The target is an anti-sigma factor from Bradyrhizobium.

Target sequence: MMTDPTIPVTEDELHAYVDNELPAERRSDVEHWLAAHPADAERVQSWRSMAEALHARYDAVANEPVPPRLDLDQLDRRPRRWILGAMAASVAAFALGGGVGWIAHGAASSPALLQNLAGDALDAHRLYVVEVRHPVEVPGNEKAHLQQWLTRRCGRTVQAPELETTGLKLVGGRLLPGPTGPASFLMYESTSGERFTVYATKIGIEAAEMRYTAQGNTAALSWAERGVSYVVAGSSDRTRLNQVARLVYDQSERTGG

Starting minibinder sequence: SEDEEFLLRMLRKYFDDIDVVALEKKGNELVILLESSKRLSDEEFNELIEVIEKFVKKYYGREIDKITVDRIKKGKFYYFLSQIRLKPQ

A model of the two together, with the target as the first chain:
Amino acid sequence: MMTDPTIPVTEDELHAYVDNELPAERRSDVEHWLAAHPADAERVQSWRSMAEALHARYDAVANEPVPPRLDLDQLDRRPRRWILGAMAASVAAFALGGGVGWIAHGAASSPALLQNLAGDALDAHRLYVVEVRHPVEVPGNEKAHLQQWLTRRCGRTVQAPELETTGLKLVGGRLLPGPTGPASFLMYESTSGERFTVYATKIGIEAAEMRYTAQGNTAALSWAERGVSYVVAGSSDRTRLNQVARLVYDQSERTGG
Amino acid sequence: SEDEEFLLRMLRKYFDDIDVVALEKKGNELVILLESSKRLSDEEFNELIEVIEKFVKKYYGREIDKITVDRIKKGKFYYFLSQIRLKPQ
Repeated sequence: MMTDPTIPVTEDELHAYVDNELPAERRSDVEHWLAAHPADAERVQSWRSMAEALHARYDAVANEPVPPRLDLDQLDRRPRRWILGAMAASVAAFALGGGVGWIAHGAASSPALLQNLAGDALDAHRLYVVEVRHPVEVPGNEKAHLQQWLTRRCGRTVQAPELETTGLKLVGGRLLPGPTGPASFLMYESTSGERFTVYATKIGIEAAEMRYTAQGNTAALSWAERGVSYVVAGSSDRTRLNQVARLVYDQSERTGG
Repeated sequence: SEDEEFLLRMLRKYFDDIDVVALEKKGNELVILLESSKRLSDEEFNELIEVIEKFVKKYYGREIDKITVDRIKKGKFYYFLSQIRLKPQ
């Protein structure tokens, strides 16, 4: 207690902060945390704008002319699910207006960065999966060398996932540019010649839920964990893509990232 | 709105607890926000994406140039934000 470091702030506390449901003392702690953590501050700002727009839209609906009051306000036993549904619709409509505007405004820190990474990984996929003779820099039959080389160059442990249960064998890998440094790029191929790629790079985002991106006949699933973004790209067959991405996700989680 | 009701009917063939929270089309850009009280499995997420893609083709008669579907957890609810660019007509 003599050292009063910044108390770690949970996601639930950030939500409670936006909703003004924190005790005054803890609210001050959260404010200090936000001053030191710009990514969380941006998230809270977005949520706060959303909450304010919800109140404004909800109040506007409530200000519409209502029929003369009969017994509609008698007792508060009306279903709360309808009210919650209306509030959720207002929050989401604001999120579309505010959230899309936030993304379009080039809030390039978190959401735009993740979208750009998925796009870059899809572009790399398309560029290299058509190569017959030179698809990779280090072949997959030198897996130990490939992993050691990528680990050294990327500054993190890089292990090539084992995807044989999906019929995919490691073709090899290469080094690609990423937003904060090099990215690892691993290529896999089935006996029918179908190719999947795994792009991974360090990012400033600790974690992000799995996202889907598709353009043309290629698609990707991407996520972030422990400061590393992963993008698994392949054909737009989502069942197949999900199988491959799940194996990559599970094996990256076992290695701690 | 009419497009939201159409999408909700399509969703109800596969999902009891997914609601259409918002849908906005501006030119070739389409944004759809859905809400669920439960986290979707990978298989359910894949089905959700299929319903969204079929809705765009069936209701708007348009082809998709690019689609991104984000998963967002907020409180006890799970949100699916679809950002869709339609091919120009």

All structures and mutation effects described here come from computation, and none has been measured in an experiment.

Trial 1 applies V31I + E53R to the starting design, which is the initial template. Binder Val31 packs against target Leu96, and Glu53, on the binder's second helix, forms a salt bridge with target Arg238. The pair is predicted to destabilize the complex severely. The variant has no reliable binding pose, so its contacts cannot be read. Placing a positive charge opposite Arg238 is a plausible cause, although the larger side chain at position 31 may contribute.

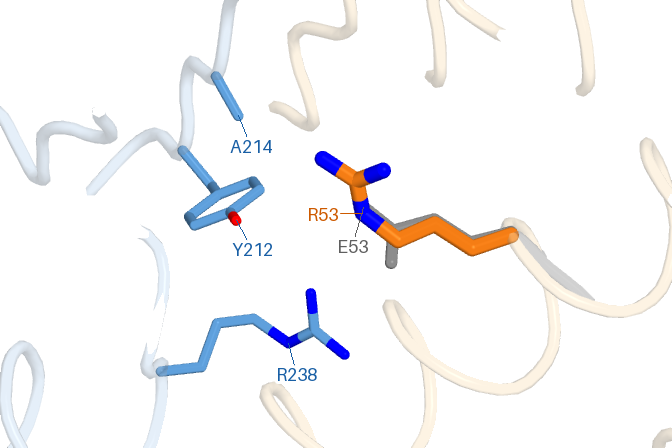
E53R laid onto the template's pose near target Tyr212, Ala214 and Arg238, with the old side chain in gray, the new one in orange and target residues in blue. Each close-up shows one of several predicted models, with close polar atoms joined by dashes; some don't hold up in repeat predictions, and the text doesn't count them.

Trial 2 tests L33M + E35D + E50R. On the binder's second strand, Leu33 rests on target Ala92 and Glu35 has no consistent partner, while helical Glu50 pairs with target Arg238. Together the mutations are predicted to destabilize the complex. In a shifted pose, Asp35 gains a salt bridge to target Arg57, but Met33 makes no lasting contact and Arg50 sits close to Arg238. Repulsion between the arginines and the lost packing probably outweigh the gain.

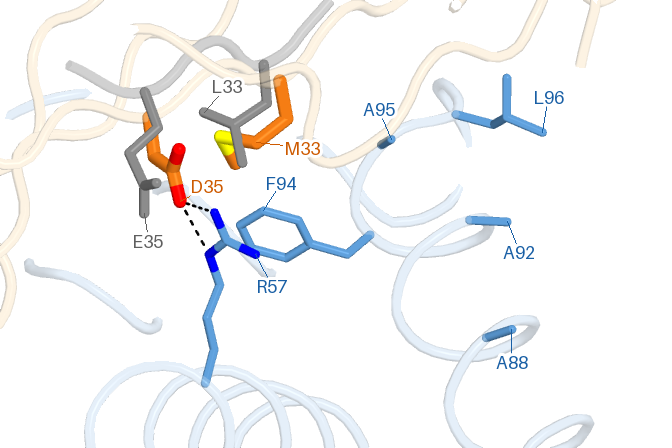
L33M and E35D with target Arg57, Ala92 and Leu96.

Trial 3 makes the single mutation R71M in the binder's third strand, where Arg71 only grazes target Glu209 and Met210. It is predicted to stabilize the complex strongly and becomes the template. Met71 packs against Glu209 and forms a backbone hydrogen bond with Met210, extending the pairing between binder and target strands. The pose adjusts, and binder Arg39, Phe45 and Thr68 gain packing on target Glu209, Met210 and Arg211, respectively. An uncharged, flexible side chain may let the strand settle closer than arginine does.

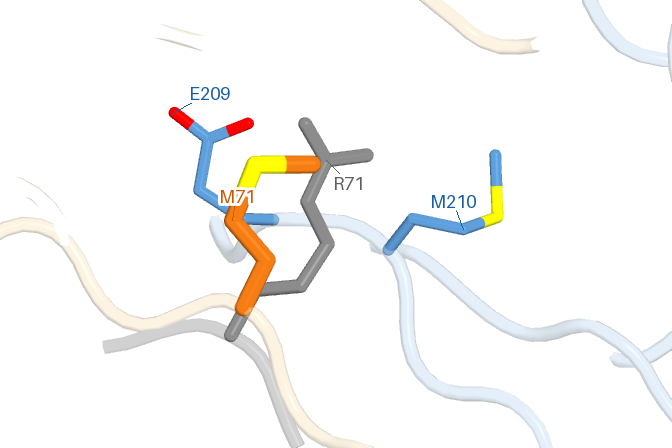
R71M beside target Glu209 and Met210, with the old binder laid onto the new pose.

Trial 4, E53D, shortens the binder glutamate that forms a salt bridge with target Arg238. The complex is predicted to be destabilized. The pose moves and Asp53 holds no regular contact with the target. The charge is unchanged, so the likely problem is reach: aspartate is shorter by a methylene group.

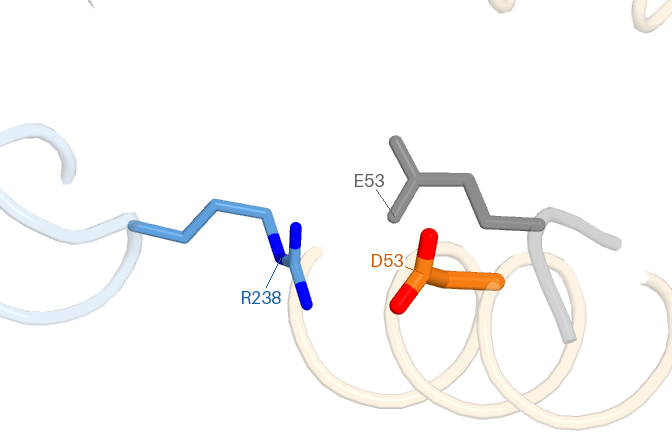
E53D with target Arg238.

Trial 5 combines S1T + T68M. Binder Ser1 has no stable target contact, and Thr68, in the third strand, packs against target Arg211. This combination is predicted to destabilize the complex. Thr1 likewise finds no partner, and Met68 still lies on Arg211. As the pose shifts, binder Ile67 and Lys76 gain contacts with target Ala214 and Glu42, while binder Arg39 loses its packing on Glu209. These mixed changes offer no clear explanation.

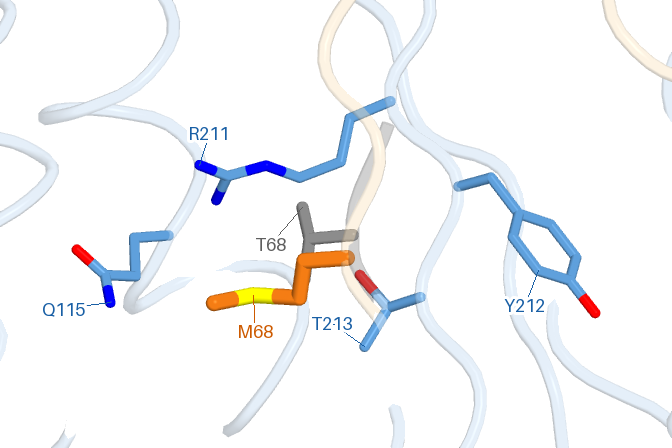
T68M with target Gln115, Arg211, Tyr212 and Thr213.

Trial 6 introduces E35R + K66F. In the current template, binder Glu35 forms a salt bridge with target Arg43 but also lies near the like-charged target Glu11. Lys66, in the third strand, packs on target Gln215. The predicted effect is to destabilize the complex. In the altered pose, Phe66 covers target Thr213 as well as Gln215, whereas Arg35 merely brushes target Val61. Losing the Arg43 salt bridge probably costs more than the ring adds.

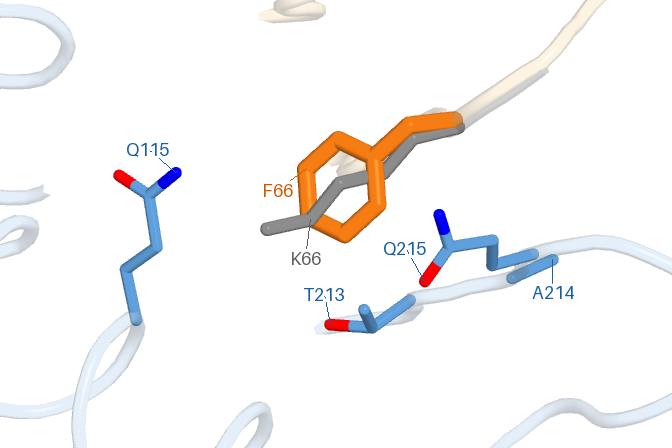
K66F with target Gln115, Thr213, Ala214 and Gln215, the old binder laid onto the new pose.

Trial 7, Y79F, removes the hydroxyl from a tyrosine in the binder's fourth strand that lightly touches target Arg43, Ser46 and Trp47. Predicted stability is essentially unchanged, and the template stays. The pose shifts and Phe79 packs on target Met87. The hydroxyl appears dispensable, perhaps because the ring can find other packing without it.

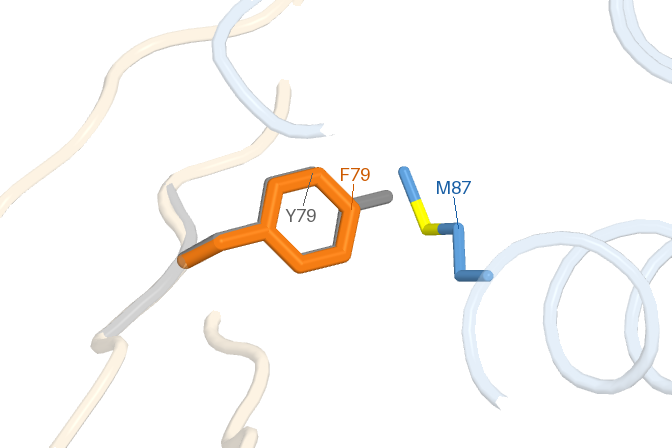
Y79F with target Met87, the old binder laid onto the new pose.

Trial 8 is N46Q. Asn46, on the binder's second helix, hydrogen-bonds to target Arg238 and Asn242 and packs against the arginine. The mutation is predicted neither to stabilize nor to destabilize the complex appreciably, and it is not kept. In a shifted pose, Gln46 packs against both residues without the hydrogen bonds. The added packing may make up for their loss.

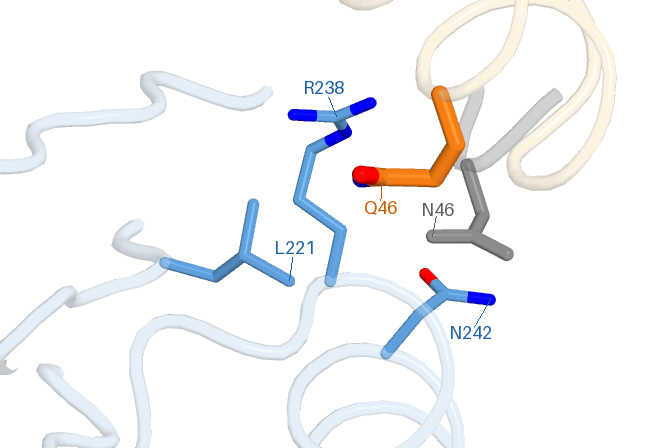
N46Q with target Leu221, Arg238 and Asn242.

Trial 9 tests E24Q + I67Q. Glu24, in the binder's first strand, hydrogen-bonds to target His55, and the backbone of binder Ile67 pairs with target Ala214. The pair is predicted to destabilize the complex greatly. The pose changes and Gln24 has no lasting partner, though Gln67 retains the backbone bond and binder Val69 gains packing on target Tyr212. The contacts alone hardly account for so large an effect. Replacing a hydrophobic, strand-favoring isoleucine with glutamine may also weaken the binder's own fold.

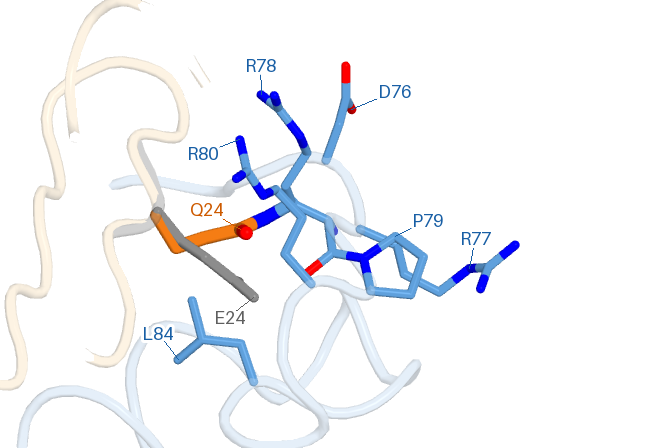
E24Q with target Asp76, Arg77, Arg80 and Leu84, the old binder laid onto the new pose.

Trial 10 applies L33F + Q83P. Binder Leu33 now packs against target Met50, and Gln83, in the fourth strand, hydrogen-bonds to target Arg57. The complex is predicted to be heavily destabilized, and no dependable pose emerges. Proline lacks a backbone amide hydrogen and tends to disrupt strands, which makes it a natural suspect. Crowding by phenylalanine cannot be excluded.

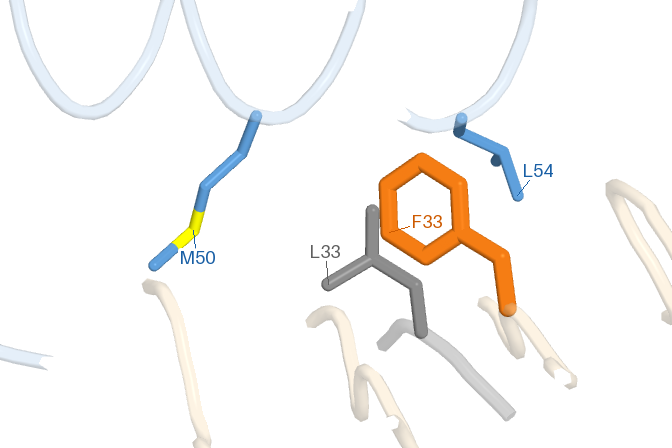
L33F with target Met50 and Leu54.

Trial 11 combines N46S + T68D. Binder Asn46 hydrogen-bonds to target Arg238 and Asn242, and Thr68 lies against target Arg211. The mutations are predicted to stabilize the complex, and both enter the template. Ser46 keeps a hydrogen bond to Arg238. Asp68 preserves the packing on Arg211 and adds a salt bridge to it, along with a hydrogen bond to target Thr213. With the shift in pose, binder Ile67 also packs on target Ala214. The new charge pairing, which neither threonine nor methionine can offer, is a plausible source of the gain, but neither mutation is tested alone.

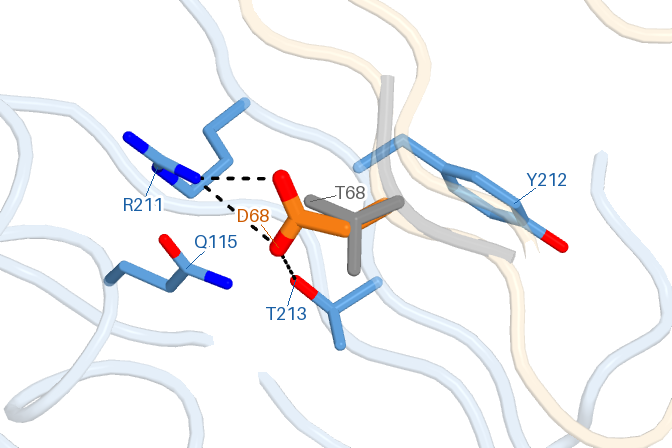
T68D with target Gln115, Arg211, Tyr212 and Thr213.

Trial 12 makes K26E + E35R. Binder Lys26 has no consistent target contact. Glu35 now packs against target Arg43 and Trp47, with a salt bridge to the former and a hydrogen bond to the latter. The variant is predicted to destabilize the complex. The pose shifts, and Glu26 hydrogen-bonds to target Ser46 and packs on target Met50. Arg35, however, loses hold of the target, and binder Phe77 and Tyr79 lose their packing on Arg43 and Met50. As in trial 6, reversing the charge that faces Arg43 seems the likeliest cause.

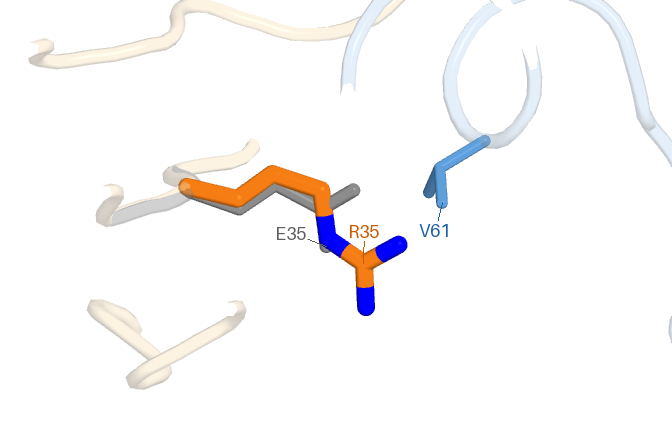
E35R with target Val61, the old binder laid onto the new pose.

Trial 13 introduces I49V + K66Y + D70A. Ile49, on the binder's second helix, packs against target Tyr212 and Arg238. In the third strand, Lys66 rests on target Gln215 and Asp70 forms a salt bridge with target Arg211. This set is predicted to stabilize the complex and is carried forward whole. Val49 keeps the same partners, and Ala70 still packs on Arg211 without the salt bridge. Tyr66 lies across target Thr213 and Gln215, as phenylalanine does in trial 6, and also hydrogen-bonds to target Gln115. That extra bond may help, and Asp68 may make a second acid at Arg211 unnecessary, though the individual contributions cannot be separated.

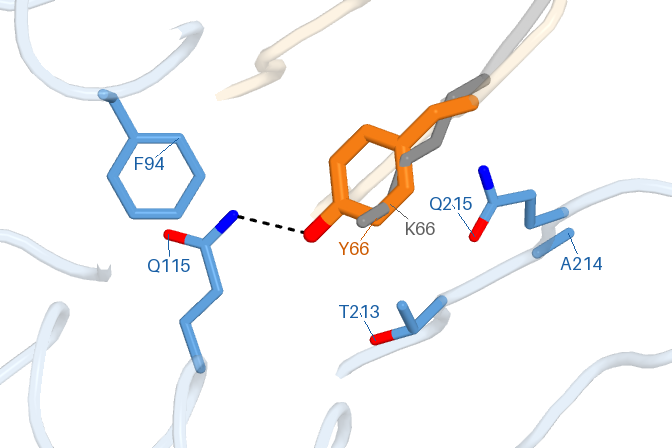
K66Y with target Phe94, Gln115, Thr213 and Gln215.

Trial 14, E29K, reverses the charge of a residue in the binder's second strand that only skims target Val91 and Ala95. The predicted stability of the complex stays about the same, so the template is retained. The pose moves and Lys29 makes no persistent contact. Charge probably matters little at this peripheral position.

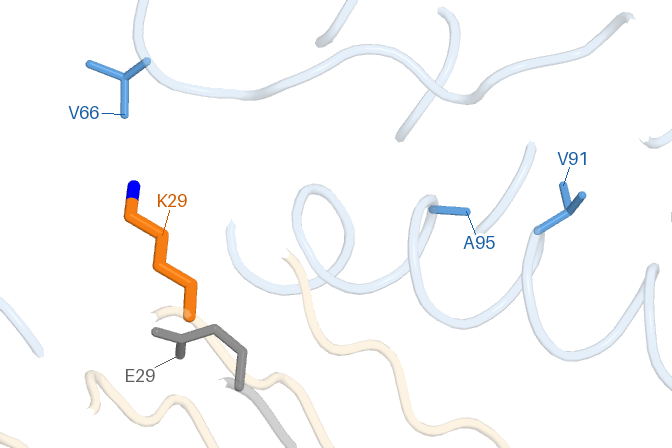
E29K with target Val66, Val91 and Ala95.

Trial 15 tests E35D + R85N. Binder Glu35 forms its salt bridge with target Arg43 and hydrogen bond with Trp47, while Arg85, in the fourth strand, has only marginal contact with target Gln215. The pair is predicted to destabilize the complex sharply, leaving no trustworthy pose. Aspartate may be too short to preserve the glutamate's interactions, and both new residues are poorer strand formers than those they replace. Either mutation could be responsible.

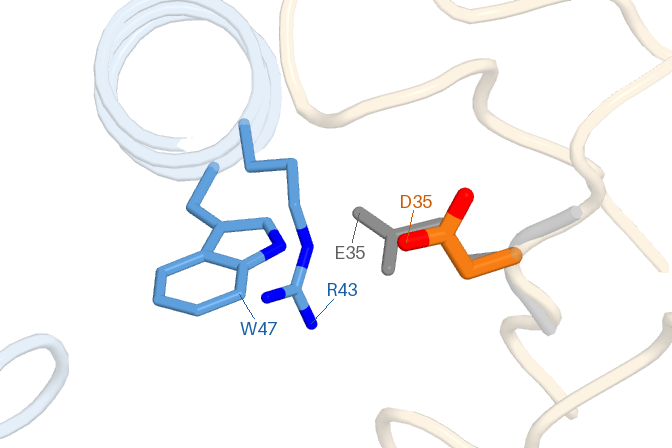
E35D laid onto the template's pose, with target Arg43 and Trp47.

The best design is the template from trial 13, carrying N46S + I49V + K66Y + T68D + D70A + R71M. Its interface is modelled with confidence, and the complex is predicted to be far more stable than the starting one.

Final sequence: SEDEEFLLRMLRKYFDDIDVVALEKKGNELVILLESSKRLSDEEFSELVEVIEKFVKKYYGREIDYIDVAMIKKGKFYYFLSQIRLKPQ

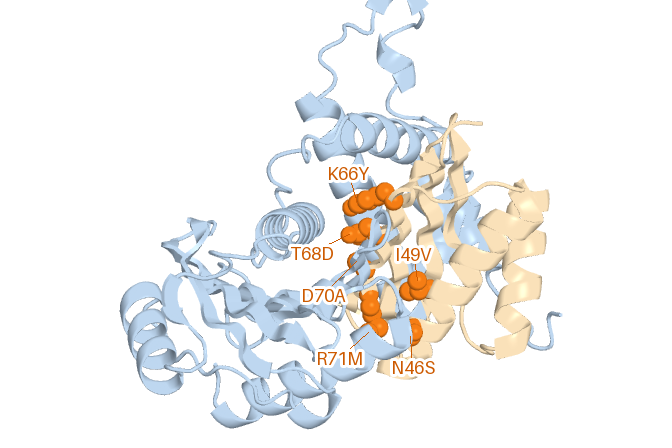
The whole final complex, with the target in pale blue, the binder in pale orange and side chains that differ from the start as orange spheres.

The predictions favor a binder that lays a strand along target residues 210 to 215, with backbone hydrogen bonds from binder Ile67, Val69 and Met71. Methionine in place of arginine at position 71 is the only gain traced to a single mutation. The favored strand also has an acid at 68 for target Arg211 and a tyrosine at 66 that reaches target Gln115, and with these it tolerates alanine at 70.

On the binder's second helix, the models favor hydrophobic side chains at 45 and 49 against target Tyr212, and acids facing the target's arginines: Asp42 for Arg246 and the longer Glu53 for Arg238. Position 46 accepts several polar, uncharged residues. At the target helix bearing Arg43, Trp47 and Met50, the preferred arrangement is glutamate at binder position 35, supported by packing from Val21, Leu33, Phe77 and Tyr79.

The predictions argue against shortening Glu53. Less directly, since these mutations come in combinations, they also disfavor arginine at binder positions 35, 50 or 53, aspartate at 35, and changes likely to weaken the binder's strands, such as proline at 83 or glutamine at 67.